Engineer: What surface does this nanobody cover on its target, propanoyl-CoA C-acyltransferase from Bacillaceae?

The target is: MAEQSVHNMWQTIEEKLKNNPAPHQNMQGVYEVQLKDETDGVYQLEFDHGEITVYTTKEKEPLCILKMKTAHFNAFLKGELNSTTAFMTGKLKIDGQIGQALKLDQLLKQYDFSDI

The starting binder is: EVKLVESGGGLVQPGGSLRLSCAASGGSANIIAIGWYRQTPGKQRDLVADISGGGKIDYGDSVKGRFTISRDNTKNTVYLQMNSLKPEDTAVYYCARLDLVYYDDPEELYTYWGQGTQVTVSS

Predicted structure:
């Protein structure tokens, strides 16, 4: 499942977040996801009061960095791997503000990503 | 300091049952989750069952319908009832806890693991 699948995953994330901005109306800042098994696998989500931008390169200083393999991130989005289990088993590593990582987790759970 | 002590492991025949206990001492009121994980040699630890601080329960796919996690807050103890055991359930079972601890901002996550109890399912 090559880079086109990862591209489709991030495109879907961006579309769903843009189509329903209410859950992130009060969020501001940059959240970074590093897909550890991808060459240059750095992605950033920038929230600004209901606006969302996805970067496929490191553009800004993030509030927190989530580090996972691609398959684990996909499973997490689809509801097949919860964040607690991922953290406890080493599939998810978090750098930076833990409270912000928790906010991102709570936000993403409000969307249905079963189609990715 | 949080300490987790597992008990109840042992040898059992296929189709049998075991009940694991995890006694916790020390700790904070900010528990994100507590539960059971298992590990076979050469593999990573996998979720068996956990209970979130809000009471939500999650099970690993291979144990759903056979295992039941429960918690007795008055005894600070978590239990895992394992029914219909299969050879594939053979592993070291760990009690584990994830706390969110507040120090003068930022928050920190703390993980605690017991030393493990062996469960062996064999004819």
């Amino acid at each position: 499942m090559a880079e086109q699948s990862v591209h489709n995953m991030w495109q879907t994330i961006e579309e769903k977040l843009k189509n329903n901005p209410a859950p992130h109306q009060n969020m501001q800042g940059v959240y970074e996801v590093q897909l550890k098994d991808e060459t240059d696998g750095v992605y950033q989500l920038e929230f600004d009061h209901g606006e969302i931008t996805v970067y496929t390169t490191k553009e800004k200083e993030p509030l927190c960095i989530l580090k996972m393999k691609t398959a684990h991130f996909n499973a997490f989005l689809k509801g097949e791997l919860n964040s607690t289990t991922a953290f406890m088993t080493g599939k998810l590593k978090i750098d930076g503000q833990i409270g912000q990582a928790l906010k991102l987790d709570q936000l993403l759970k409000q969307y249905d990503f079963s189609d990715i | 300091e949080v300490k987790l002590v597992e008990s109840g492991g042992g040898l059992v025949q296929p189709g049998g049952s075991l009940r694991l206990s995890c006694a916790a001492s020390g700790g904070s009121a900010n528990i994100i989750a507590i539960g059971w994980y298992r590990q076979t040699p050469g593999k990573q630890r996998d979720l068996v069952a956990d209970i979130s601080g809000g009471g939500k329960i999650d099970y690993g796919d291979s144990v759903k319908g056979r295992f039941t996690i429960s918690r007795d807050n008055t005894k600070n103890t978590v239990y895992l009832q394992m029914n219909s055991l299969k050879p594939e359930d053979t592993a070291v079972y760990y009690c584990a806890r994830l706390d969110l601890v507040y120090y003068d901002d930022p928050e920190e996550l703390y993980t605690y693991w017991g030393q493990g109890t062996q469960v062996t399912v064999s004819s």

Analyst: A mostly helical patch, with hydrophobic F87, M88 and I98 beside polar N82, T84 and T85. The binder meets it with its CDR loops and part of its framework. Numbering is sequential along each chain. All structures and outcomes here are computed, and none is measured.

Engineer: What do K56G and D104G do to the binder?

Analyst: Their predicted effect is positive, and this mutant becomes the running best. Neither position, in CDR2 and CDR3 respectively, steadily touches the target before or after. Framework Y37 gains contact with target T85, but the glycines' role is unexplained.

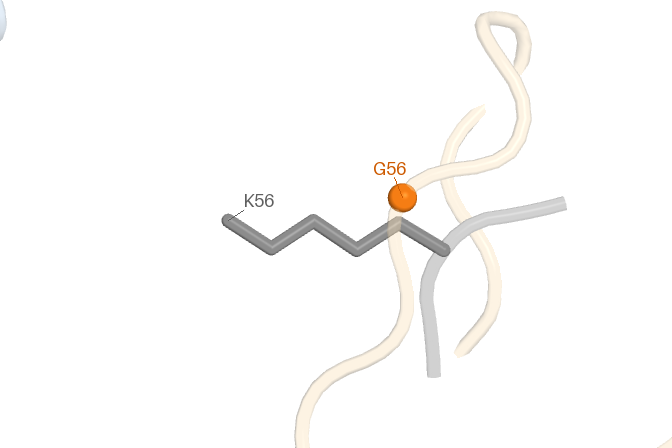
K56G, with no target residue nearby; close-ups show old side chains in gray, new ones in orange and target residues in blue. Each close-up shows one of several predicted models, with close polar atoms joined by dashes; a bond that most other predictions lack is treated as absent in the text.

Engineer: Keeping those, what about I31F and A33M in CDR1?

Analyst: The predicted effect is strongly negative. Binder A33 rests against target T84, while I31 has no steady partner. With both enlarged, the binder cannot be placed reliably, and either change could be responsible.

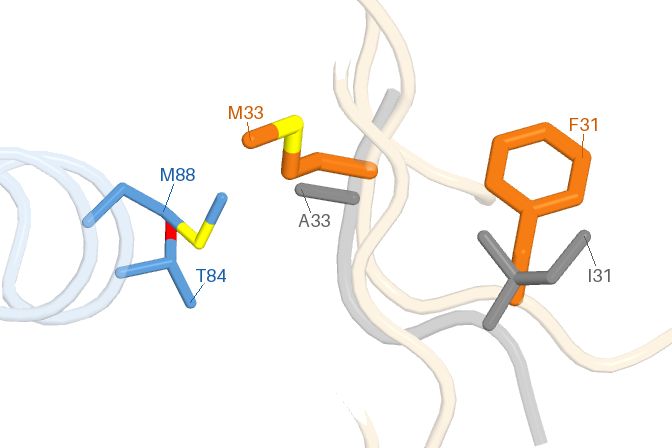
A33M and I31F beside target T84 and M88.

Engineer: And D50E with A96L?

Analyst: Strongly negative in prediction, with no dependable pose. D50 in CDR2 grazes target N82, T84 and T85, and A96 in CDR3 grazes target M88. Longer side chains may crowd these spots.

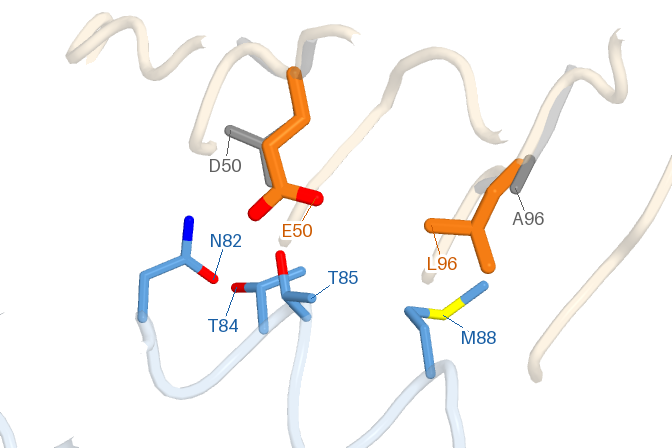
D50E and A96L overlaid on the earlier pose, with target N82, T84, T85 and M88.

Engineer: How do I32N, E107I and T111M fare?

Analyst: They have a large negative predicted effect, leaving the placement uncertain. In the running best, T111 sits against target F87 and M88, while I32 and E107 make only glancing contacts. Lengthening T111 might disturb that fit, though no change is isolated.

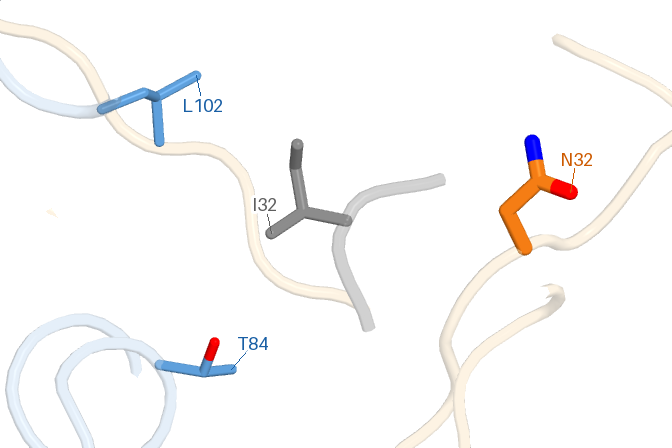
I32N overlaid on the earlier pose, with target T84 and L102.

Engineer: What about R97T, E107T and L109P, all in CDR3?

Analyst: The prediction is sharply negative, without a settled pose. Binder L109 covers target F87 and I98. Proline has less reach and constrains the backbone, which could distort the loop.

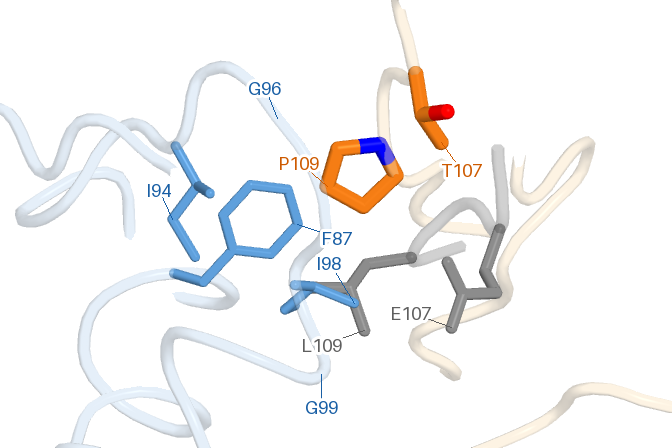
L109P and E107T near target F87, I94, I98 and G99.

Engineer: D50Q, R97W and T111F?

Analyst: Their predicted effect is heavily negative, and no clear arrangement emerges. Binder R97 skims target M88, which T111 also contacts, so the new aromatic rings may demand too much room.

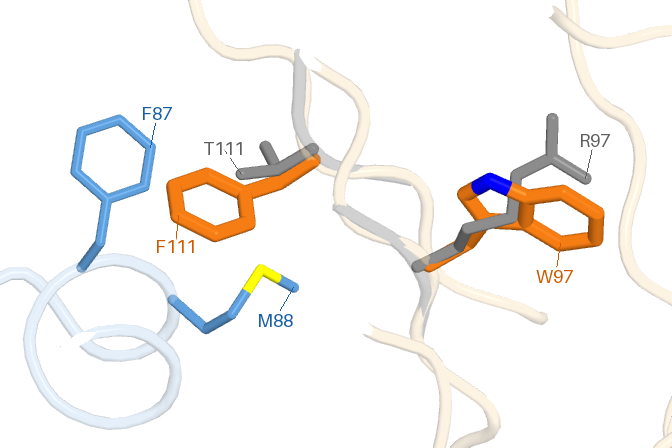
T111F and R97W overlaid on the earlier pose, with target F87 and M88.

Engineer: What happens with E107F and E108Q?

Analyst: The predicted effect is negative. Both CDR3 glutamates brush target I98, and E107 also reaches target G99. The phenylalanine only brushes I98 and the glutamine has no steady contact, so the mutant apparently sheds charge without gaining packing.

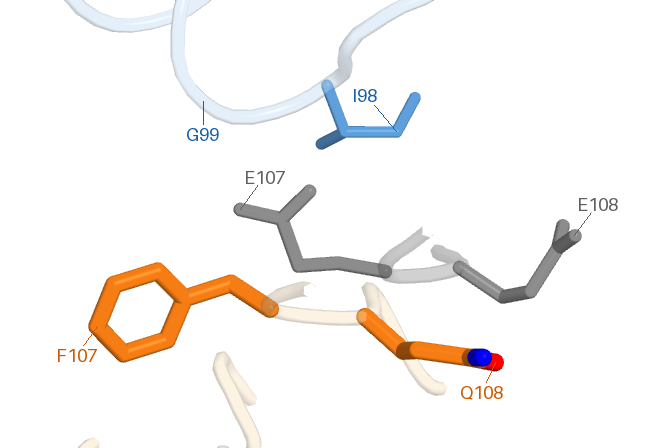
E107F and E108Q beside target I98 and G99.

Engineer: And E107A with L109F?

Analyst: This pair has a strongly negative predicted effect. Binder F109 keeps target F87 and I98 and adds I94 and L102, while the alanine loses a light touch on target G99. Wider contact need not mean better fit: the ring may sit awkwardly, or the glutamate may be missed.

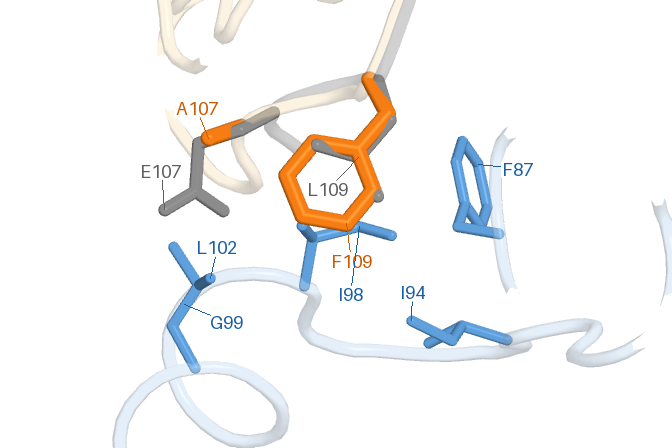
L109F and E107A among target F87, I94, I98, G99 and L102.

Engineer: What do L98N and T111M give?

Analyst: A large negative predicted effect, with no trustworthy pose. Both original CDR3 residues lie against target F87 and M88. Polar asparagine probably suits that oily surface poorly, although T111M could also contribute.

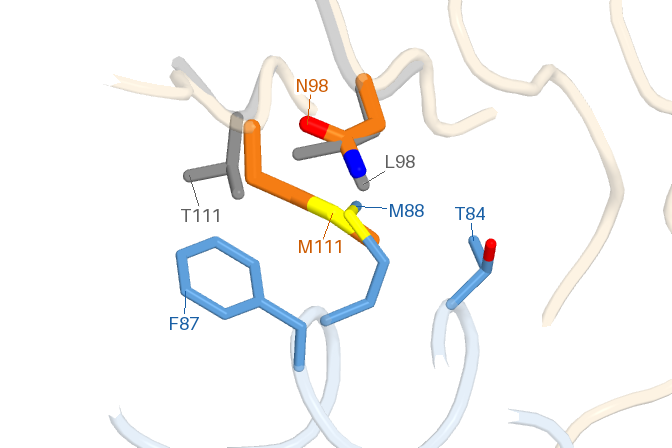
T111M and L98N overlaid on the earlier pose, with target T84, F87 and M88.

Engineer: How about E108K and T111G?

Analyst: The predicted effect is steeply negative, and the binder's position is unresolved. Glycine removes the side chain meeting target F87 and M88 and may loosen CDR3. The charge reversal near target I98 cannot be judged separately here.

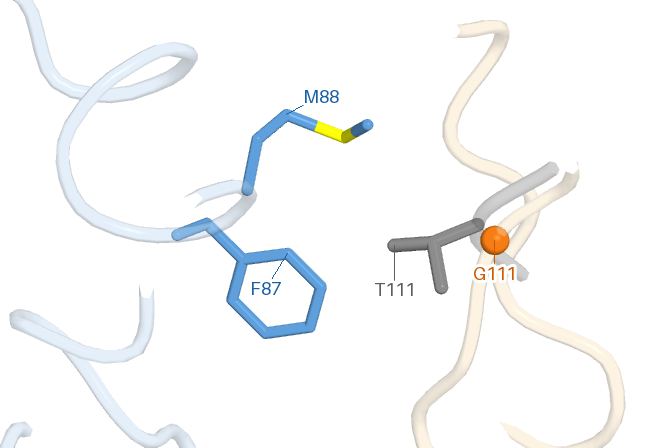
T111G overlaid on the earlier pose, with target F87 and M88.

Engineer: A33Y, R97I and Y112M?

Analyst: Strongly negative, by prediction. Binder Y33 reaches beyond target T84 to T85 and M88, but the pose shifts. Although binder D50 gains a hydrogen bond to T85, Y37 loses that partner, T111 leaves target F87, and positions 97 and 112 stop grazing M88. The rearrangement seems to cost more than it adds.

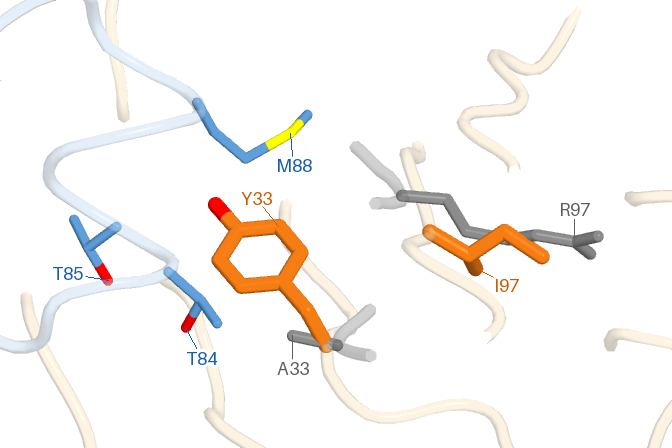
A33Y and R97I beside target T84, T85 and M88.

Engineer: What comes of R97L, E107V and L109D?

Analyst: The predicted effect is very negative, with no credible placement. Aspartate puts a charge where leucine meets target F87 and I98. Burying it would probably be costly, whatever the other changes do.

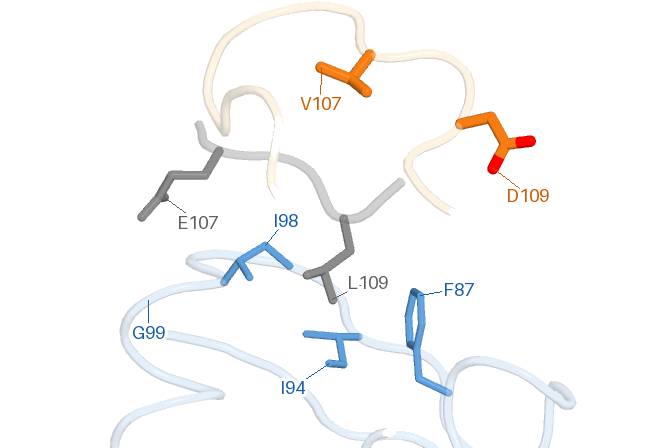
L109D and E107V overlaid on the earlier pose, with target F87, I94, I98 and G99.

Engineer: And A33M, P106E and E108K?

Analyst: The predicted effect is positive, making this the running best. Binder M33 keeps target T84 and reaches M88, plausibly because methionine can bend to fit. Position 106 stays out of contact and 108 loses its brush with target I98, but E107 now nestles against I98 and hydrogen-bonds to its backbone. A33M and E108K both appear in earlier losing mutants, so accompanying changes matter.

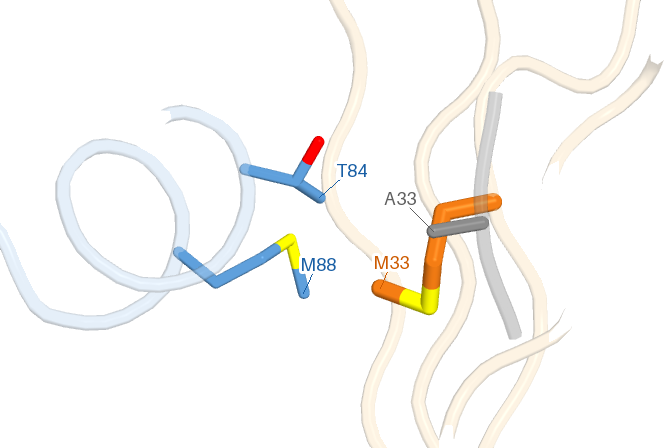
A33M beside target T84 and M88.

Engineer: From there, what about L100F and Y102D?

Analyst: Together they have a positive predicted effect, and both join the running best. In CDR3, F100 retains the leucine's contact with target I98 and adds L102, suggesting fuller coverage of that hydrophobic surface. Binder E107 gains target Q97, while binder position 102 has no steady contact either way.

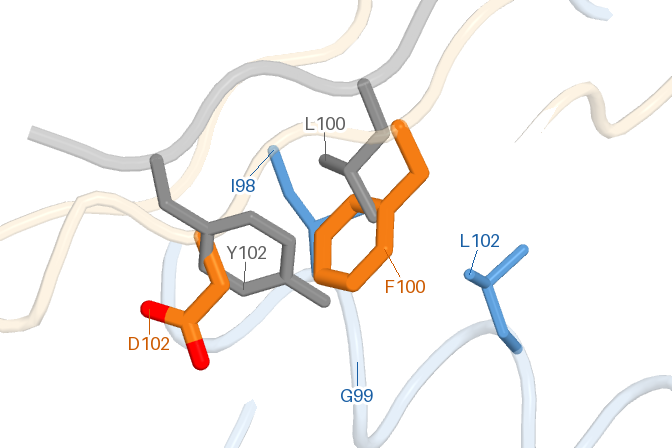
L100F and Y102D with target I98, G99 and L102.

Engineer: How do R97H and T111Y compare?

Analyst: Their predicted effect is strongly negative. Tyrosine meets the same target F87 and M88 as threonine, and histidine loses a light touch on M88. Binder D50 loses a hydrogen bond to target N82, and E107 its packing against target Q97 and I98, so the disturbance seems to spread.

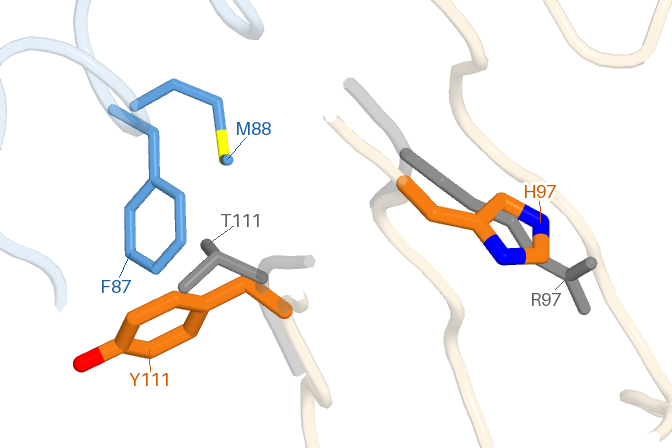
T111Y and R97H beside target F87 and M88.

Engineer: I32V with L109R?

Analyst: Sharply negative in prediction, with no reliable pose. Valine only trims a peripheral CDR1 residue, so the likelier cause is arginine's charge and length against target F87 and I98.

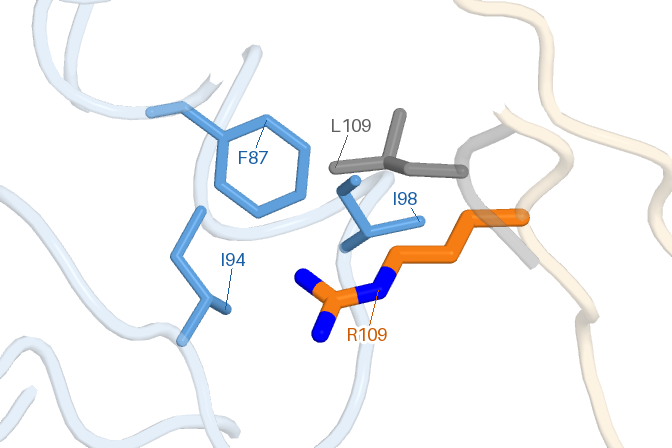
L109R near target F87, I94 and I98.

Engineer: What about A29G, F100L and D102I?

Analyst: The predicted effect is large and negative. Restoring leucine gives up target L102, and binder E107 loses target Q97. This supports a role for the phenylalanine without proving it, since binder positions 29 and 102 also change, though neither has steady contact.

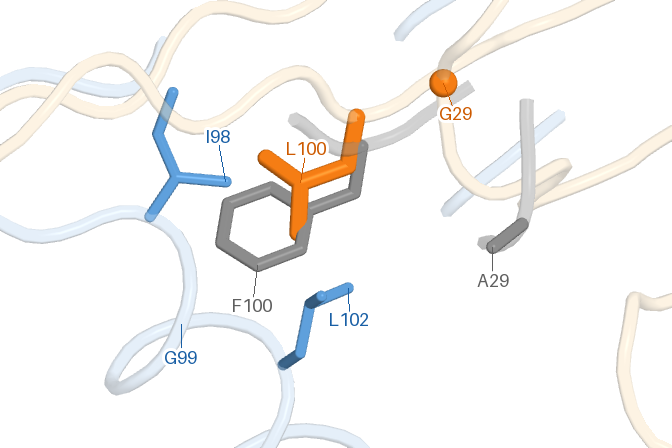
F100L and A29G with target I98, G99 and L102.

Engineer: And M33L with D58Y?

Analyst: That mutant's predicted effect is heavily negative. Leucine keeps target T84 but loses M88. In CDR2, tyrosine leans on target N82 in place of the aspartate's hydrogen bond, and binder D50 loses its bond there too. Both reach and polar pairing may matter.

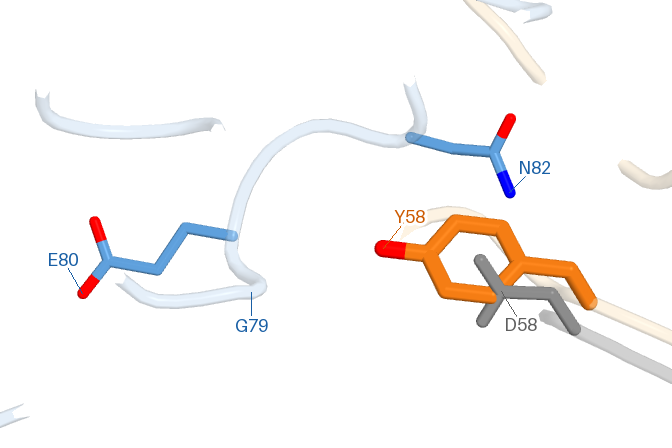
D58Y near target G79, E80 and N82.

Engineer: Which design is best overall?

Analyst: The one carrying A33M, K56G, L100F, Y102D, D104G, P106E and E108K. Against the start, the predicted effect is strongly positive, and the interface is modelled with confidence.

Its sequence is: EVKLVESGGGLVQPGGSLRLSCAASGGSANIIMIGWYRQTPGKQRDLVADISGGGGIDYGDSVKGRFTISRDNTKNTVYLQMNSLKPEDTAVYYCARLDFVDYGDEEKLYTYWGQGTQVTVSS

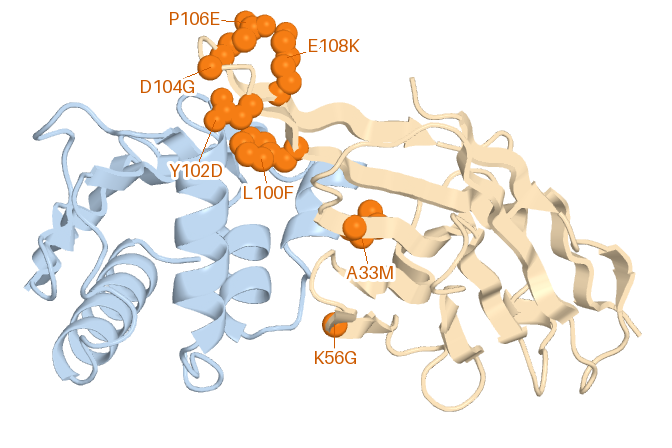
The final complex, with the target pale blue, the binder pale orange and changed side chains as orange spheres.

Engineer: So what does this target want from a binder?

Analyst: The predictions favor close, uncharged cover for target F87 and M88, supplied by binder L98, L109 and compact T111, with framework aromatics Y37 and W113 on M88. They also favor flexible M33 spanning target T84 and M88, and aromatic F100 over target I98 and L102.

Around that core, they favor hydrogen bonds: binder D50 and D58 to target N82, Y37 to target T85, Q44 to target K91, and E107 to the target backbone at I98 and G99.

Because the changes come in groups, each preference is an inference. The predictions argue against charge, proline or a ring at binder 109, polarity at 98, enlarging or removing the side chain at 111, and replacing the acidic residues at 50, 58 and 107.